User: The target is a DUF1990 domain-containing protein from Algoriphagus: MSTSTPAQELEHSSAYSQMNSICYSESDPDYHVHFEKYEYDQSIDEVWKAYVEIDPERAWSGKMIHFNQLYSRETGEEVFPGEVYLDGMGVGQVIILNLHVFGGAIKLTVGHEVMDVDADKRLIRTCYLENSKSEGSQFIRFKTLANGKTEVSHKTFYRSGSWFRDKIIYPYFHTKAINEFHGNVRKAILENS
The starting nanobody, numbered sequentially: QVQLVESGGGSVQPGGSLRLSCVVSGYILSIYYRGWFRQVPGKGLEWVSGIYKFRGEQYYADSVKGRFTISQDNAKNTVYLQMNSLKPEDTAMYYCAALMYKYRKGSRERYWGKGTQVTVSS

The two are predicted to dock like this:
Amino acid sequence: MSTSTPAQELEHSSAYSQMNSICYSESDPDYHVHFEKYEYDQSIDEVWKAYVEIDPERAWSGKMIHFNQLYSRETGEEVFPGEVYLDGMGVGQVIILNLHVFGGAIKLTVGHEVMDVDADKRLIRTCYLENSKSEGSQFIRFKTLANGKTEVSHKTFYRSGSWFRDKIIYPYFHTKAINEFHGNVRKAILENS
Amino acid sequence: QVQLVESGGGSVQPGGSLRLSCVVSGYILSIYYRGWFRQVPGKGLEWVSGIYKFRGEQYYADSVKGRFTISQDNAKNTVYLQMNSLKPEDTAMYYCAALMYKYRKGSRERYWGKGTQVTVSS
């Protein structure tokens, strides 16, 4: 009887609590580079806030990307589809996505971990979780342009150990995936303005 | 205090069907989302499905989409999981969960039932 799980608590550990992130290292020359930019009419403060505060399911849901869950290493909190999470992006958050490729004929699970959220530098950095087919880091940087618009750049250092995947497959699908992510944030910004 | 009681588990052959029920009682006014999770002994907890209390929006894990249907009867404070085309890999303890919004803090609190066993074997 004392071994039964209480109605308000269930003992478990996340499948992702023991998985490591594999980050880009400047000392390793074997990484490929992918780069995209996005522009917004809104101020850097407004754009930054939208990226940091957006519900992760909303940010990571589209035709290709499907939010699976968020796991926080710092709090142990788990967030699943439909649960709406507005507490903001934080270091140690592991974001798991299901990618639907070729109209869903192929489904892949990928993971990222938030490694930096630096408001002073206007930098968000994530690293691929070890369950992903690729390893490396994503750098999302924010700056104010001379015309007053905000530029968000997304630079990814990546590798998978397969030339064909790195040169042919990855750039195409990565572009599609991050376009969905940034497009979702843009929609959120426009709804609030 | 929120209490969740699951029922409807049992044994079934591959291809069969089962319907799980979860009755939620107690302080239910702040509950906005209910769902189902499952666990195989020695494995991590897996989210299966969820439903938004007020608008009824339904969510499914890829592994069950097209085979499982979540539904609710809010007059009875009950959530259902219709499981069709069951496979041996669906064998697990199934837990109902309810998600409560905490007004003062804007945080979330999850409550669990005791679970109901589903076994799919030939």

Model: Every structure and effect described here comes from a computed prediction, not a measurement.

User: Binder R110, in CDR3, forms a salt bridge with target E83, hydrogen-bonds to the E78 backbone and rests against F80. Verdict on R110W?

Model: Strongly detrimental, as predicted. No reliable pose emerges, probably because tryptophan cannot pair its charge with E83 as arginine does.

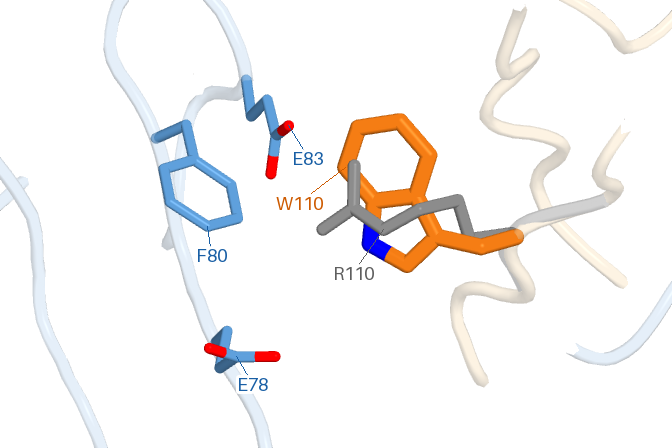
R110W overlaid on the baseline pose near target E78, F80 and E83, with the old side chain gray, the new orange and target residues blue. These views use one predicted model apiece and draw its polar contacts as dashes; the text follows the consensus of the predictions, so the two can differ.

User: What happens to affinity if R110Y replaces that same arginine?

Model: Predicted affinity falls sharply, with no convincing complex. A ring and hydroxyl apparently cannot substitute for the positive charge.

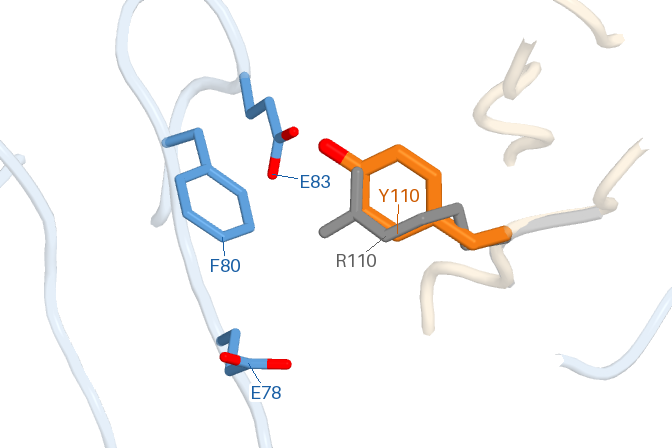
R110Y overlaid on the baseline pose near target E78, F80 and E83.

User: Binder Y59, in CDR2, lies against target P81 and G82. Would Y59V improve on the baseline?

Model: No, it is a predicted setback, and the pose becomes uncertain. Valine may be too short to cover this loop well.

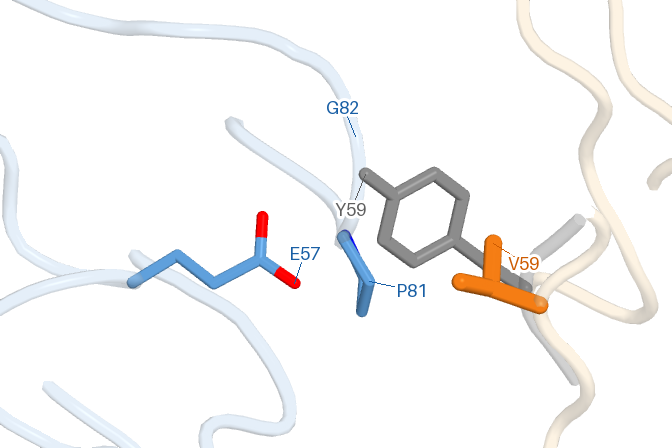
Y59V with target E57, P81 and G82.

User: Binder R108, in CDR3, pairs with target E77 and E83, bonds to the E78 backbone and touches V79. Would R108D make binding worse or better?

Model: Much worse in the model, which finds no dependable pose. The glutamates presumably repel aspartate.

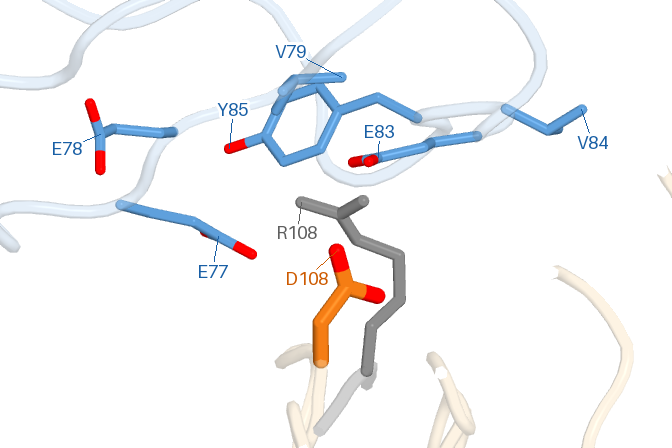
R108D overlaid on the baseline pose near target E77, V79 and E83.

User: How does Y59L, replacing the tyrosine over target P81 and G82, affect the bound state?

Model: Its computed stability is about unaltered, so the baseline stays. Leucine only grazes target E57, P81 and G82. Binder D62 gains target K107, while binder Y33 loses E83. Leucine's extra reach over valine may suffice, though such light contacts leave that uncertain.

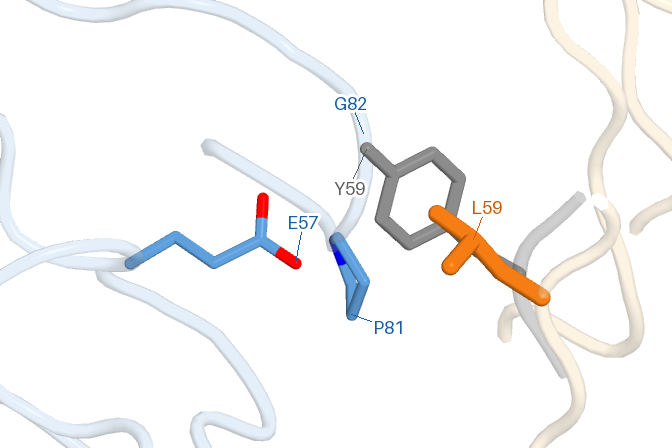
Y59L with target E57, P81 and G82.

User: Binder Y32, in CDR1, hydrogen-bonds to the target's E83 backbone, and L99, in CDR3, leans on E83. What happens to binding with Y32D+L99I?

Model: It is expected to go up, and this mutant becomes the baseline. D32 has no lasting contact, I99 still touches E83, and binder D62 settles against target N98. These contacts hardly explain the gain, and neither replacement can be credited alone.

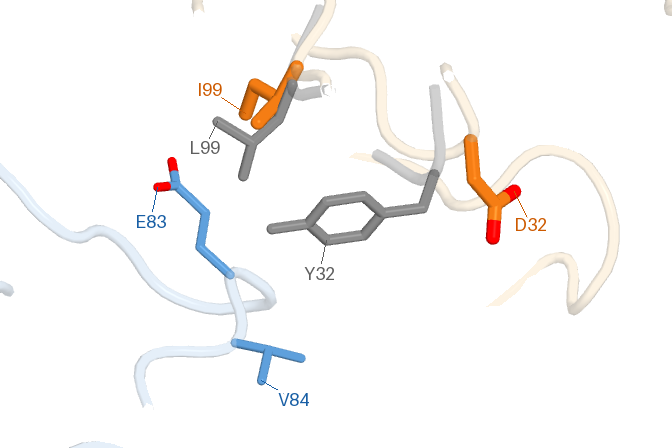
Y32D+L99I with target E83 and V84.

User: Binder R110 still engages target E78, F80 and E83. Verdict on R110H?

Model: Highly detrimental in the prediction, with no trustworthy pose. Histidine is shorter and mostly neutral, so it probably cannot sustain the salt bridge.

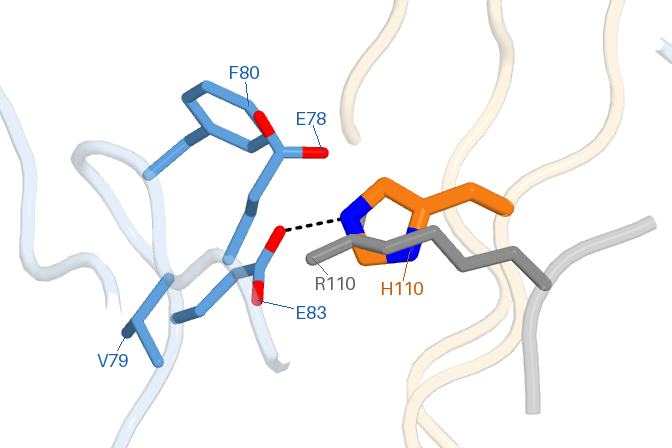
R110H with target E78, F80 and E83.

User: Binder R108 now bridges target E77 and E83 and bonds to the V84 backbone. What does R108F do to affinity?

Model: Modelled affinity falls. The ring meets target V79 and E83, but the salt bridges vanish and the pose shifts. Binder L45 gains F80, while binder Y33, Y52 and Y59 lose packing along target P81 to E83. Nonpolar contact seems a poor trade for charge pairing.

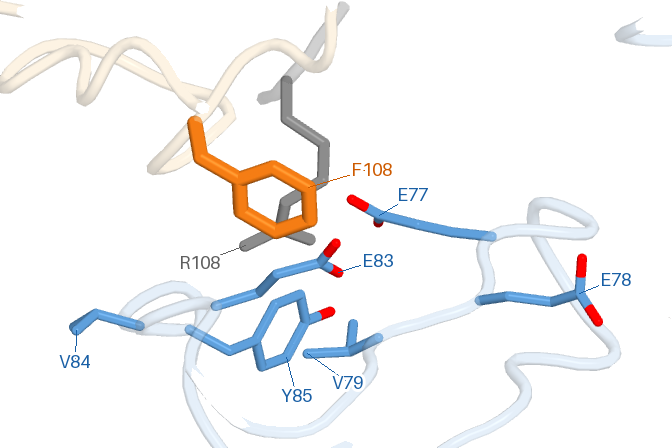
R108F with target E77, V79, E83 and V84.

User: Would R110I, replacing the arginine at target E78, F80 and E83, improve the binder?

Model: No, the model shows a major setback and no settled pose. Isoleucine might suit F80, but offers nothing to the carboxylate or backbone.

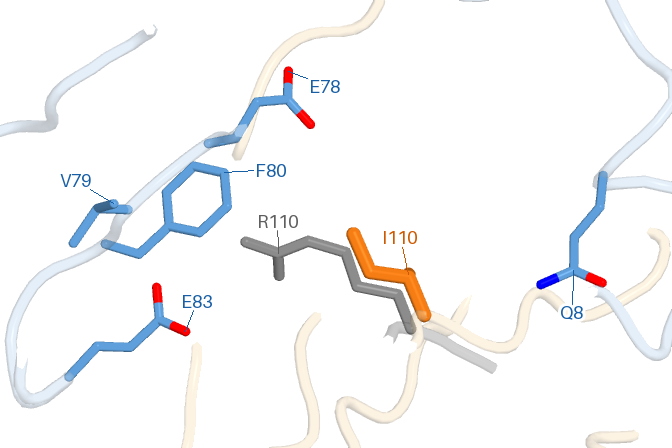
R110I with target E78, F80 and E83.

User: Binder Y52, in CDR2, sits against target G82 and bonds to its backbone. Is Y52R worse or better?

Model: Better, by prediction, and it becomes the baseline. R52 merely brushes target G82 and V84. Binder Y59 gains target E57, while binder D62, R108 and R110 lose N98 packing, the V84 bond and F80 packing, respectively. The contacts give no clear reason, though positive charge may suit this acidic surface.

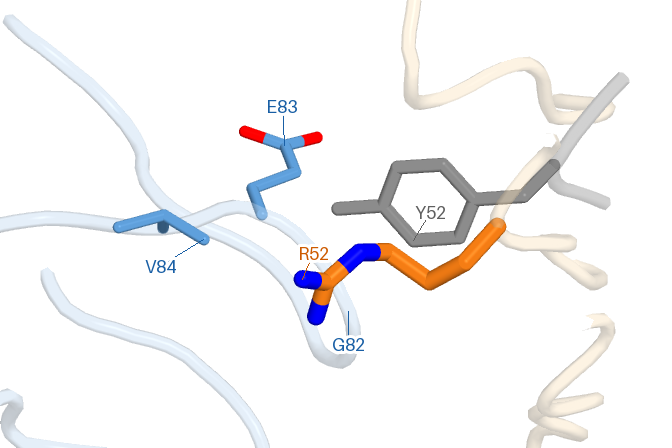
Y52R with target G82, E83 and V84.

User: Binder R34, in CDR1, has no stable target contact. What is the impact of R34V on the bound state?

Model: The modelled complex is stabilised, so V34 is kept. It has no steady contact either, but binder R110 regains target F80. The benefit is probably indirect, perhaps through better packing within the nanobody.

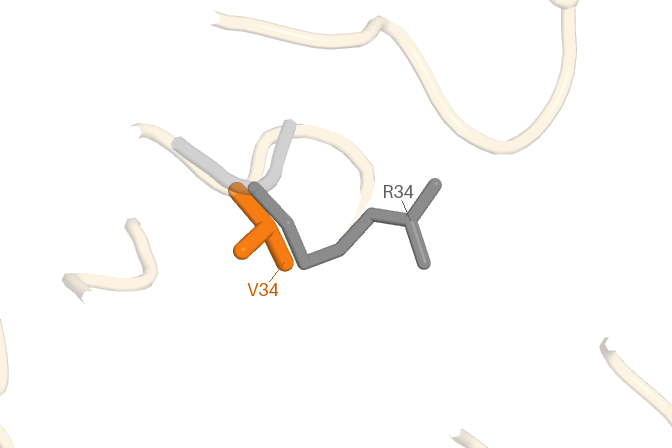
R34V, with no target residue close enough to draw.

User: With binder R110 again touching target E78, F80 and E83, what happens to binding in R110G?

Model: It is predicted to drop steeply, leaving no credible pose. Glycine removes the whole side chain and may also loosen CDR3.

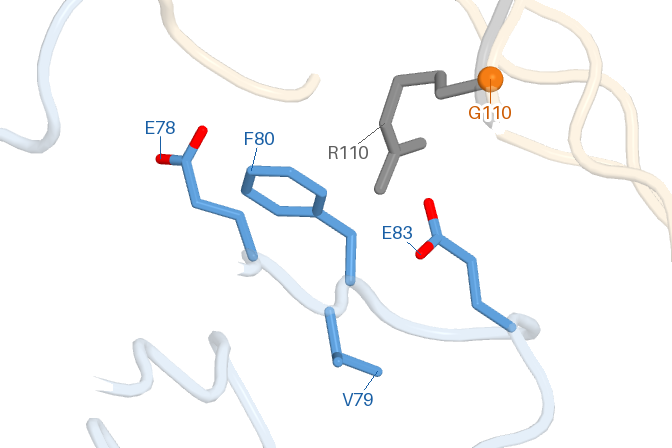
R110G overlaid on the baseline pose near target E78, F80 and E83.

User: Binder Y101, in CDR3, touches target V84 and bonds to its backbone, while R110 holds E78, F80 and E83. Verdict on Y101G+R110T?

Model: Severely detrimental, as computed, with no well-defined complex. Losing R110 could account for this, given its other replacements, but G101's share is unknown.

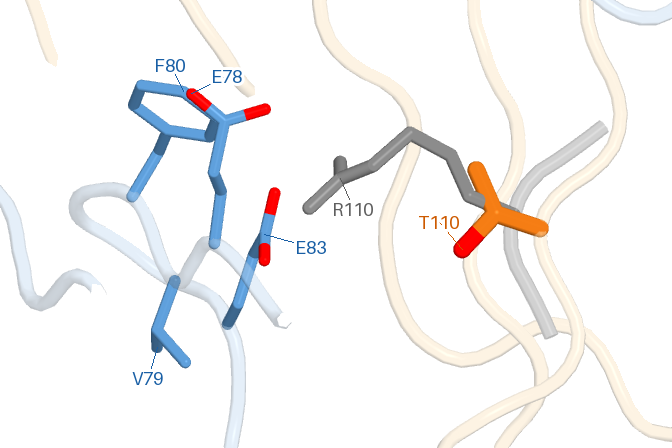
R110T from this mutant, overlaid on the baseline pose near target E78, F80 and E83.

User: Binder F54, in CDR2, makes no persistent target contact. What happens to affinity with F54R?

Model: Predicted affinity holds steady, and the baseline stands. R54 also stays clear, suggesting that added charge does little without a nearby partner.

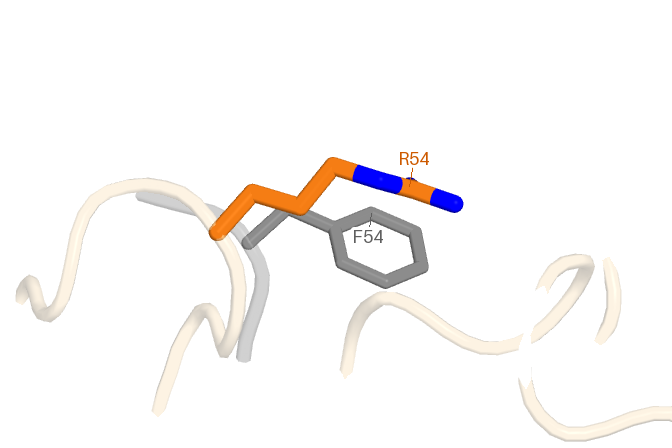
F54R, with no target residue close enough to draw.

User: Binder R52 now rests on target G82, and R108 pairs with E77 and E83. Would R52E+R108K be an improvement?

Model: No, a large predicted setback. K108 keeps both salt bridges and adds a bond to the target's E78 backbone, whereas E52 loses contact. Negative charge near an acidic surface is the likelier cause, but the two replacements are not separated.

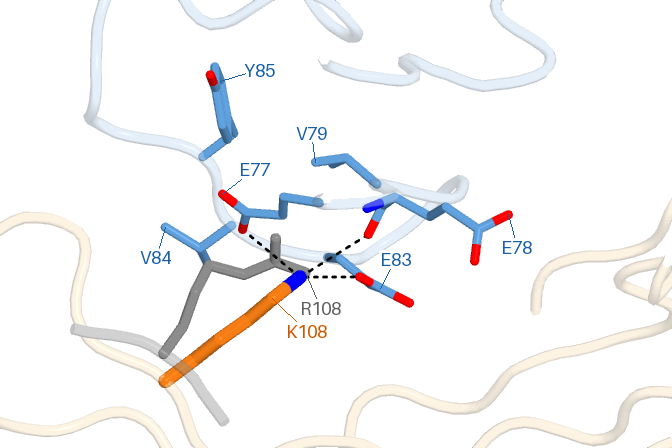
R108K from this mutant, with target E77, E78 and E83.

User: Binder Y101 contacts target V84, and K105, also in CDR3, lies along L86 and D87. Is Y101V+K105R worse or better?

Model: Neither, in the model, so it is not carried forward. V101 touches V84 without the hydrogen bond, and R105 has no steady partner. The lost contacts look dispensable, unless the replacements offset each other.

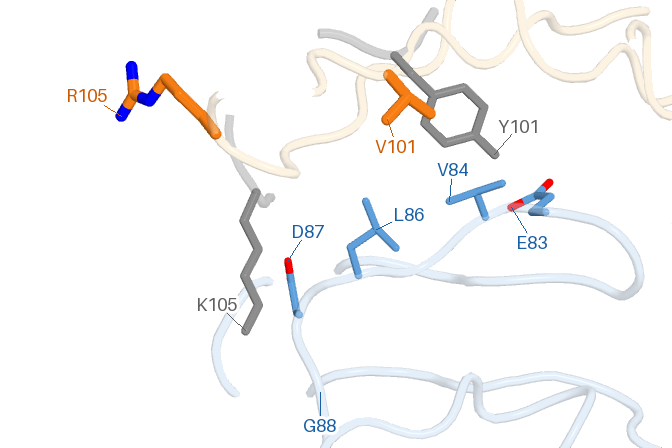
Y101V+K105R with target V84, L86 and D87.

User: Binder Y59 covers target E57, P81 and G82, and I99 touches E83. How does Y59V+I99G affect the bound state?

Model: The computed complex is destabilised. V59 loses E57, G99 scarcely reaches E83, and the pose moves. Binder K102 gains salt bridges to target E77 and D87 and binder R108 packs against E83, but binder Y101 and K105 release V84 and L86. Y59V is unfavorable alone on the starting design, so it may contribute here.

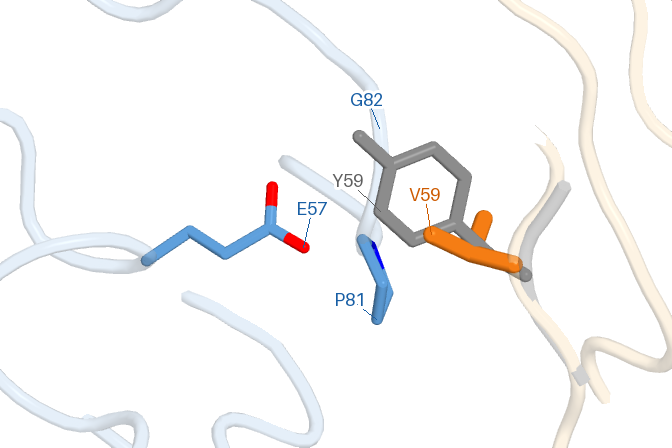
Y59V from this mutant, with target E57, P81 and G82.

User: Binder I99 leans on target E83, and Y101 touches and bonds to V84. What happens to binding with I99N+Y101L?

Model: It goes up in the prediction, making this the baseline. N99 hydrogen-bonds to E83, while L101 has no steady contact. Binder R52 gains a bond to the target's G82 backbone, R108 packs against E83, and R110 loses F80. An amide plausibly suits the glutamate better than a hydrocarbon does, though neither replacement is isolated.

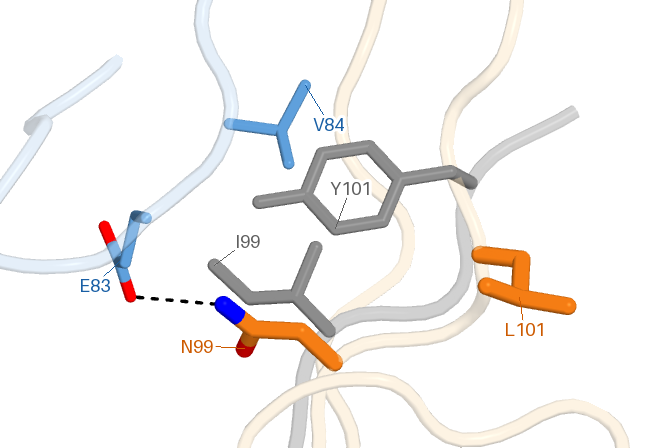
I99N+Y101L with target E83 and V84.

User: Which design comes out best, and what does this target want?

Model: That last mutant, predicted to bind far better than the start, with a confidently modelled interface. It carries Y32D+R34V+Y52R+L99N+Y101L: QVQLVESGGGSVQPGGSLRLSCVVSGYILSIDYVGWFRQVPGKGLEWVSGIRKFRGEQYYADSVKGRFTISQDNAKNTVYLQMNSLKPEDTAMYYCAANMLKYRKGSRERYWGKGTQVTVSS

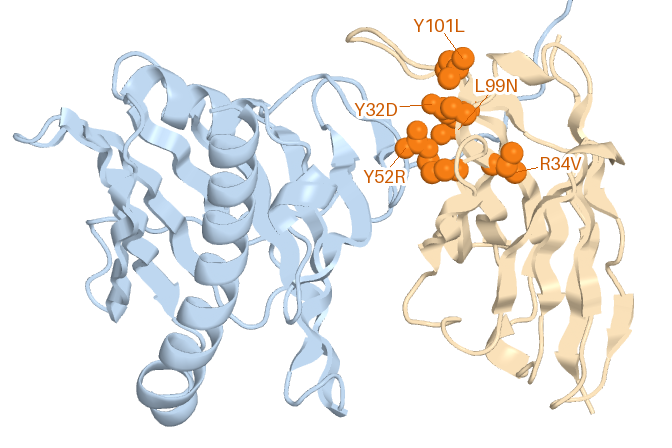
The final complex, with the target pale blue, the binder pale orange and changed side chains as orange spheres.

The predictions favor long, positive side chains facing the target's acidic stretch: arginine at binder 110, reaching E83 and the E78 backbone, and arginine at 108, bridging E77 and E83. They also favor R52 by target G82, V34 away from the interface and, together with L101, a hydrogen-bonding N99 at E83. Binder 59 suits tyrosine or leucine over target P81 and G82, while 54 and 101 appear more tolerant.

Unvaried binder residues complete the modelled interface: Y33, F37 and W47 cover target F80 to E83, L45, Y95 and W112 gather around L10, and D62 bonds to N98 and H100. The predictions argue against replacing R110, against aspartate or phenylalanine at 108, against valine at 59 and, less certainly, against an acid at 52.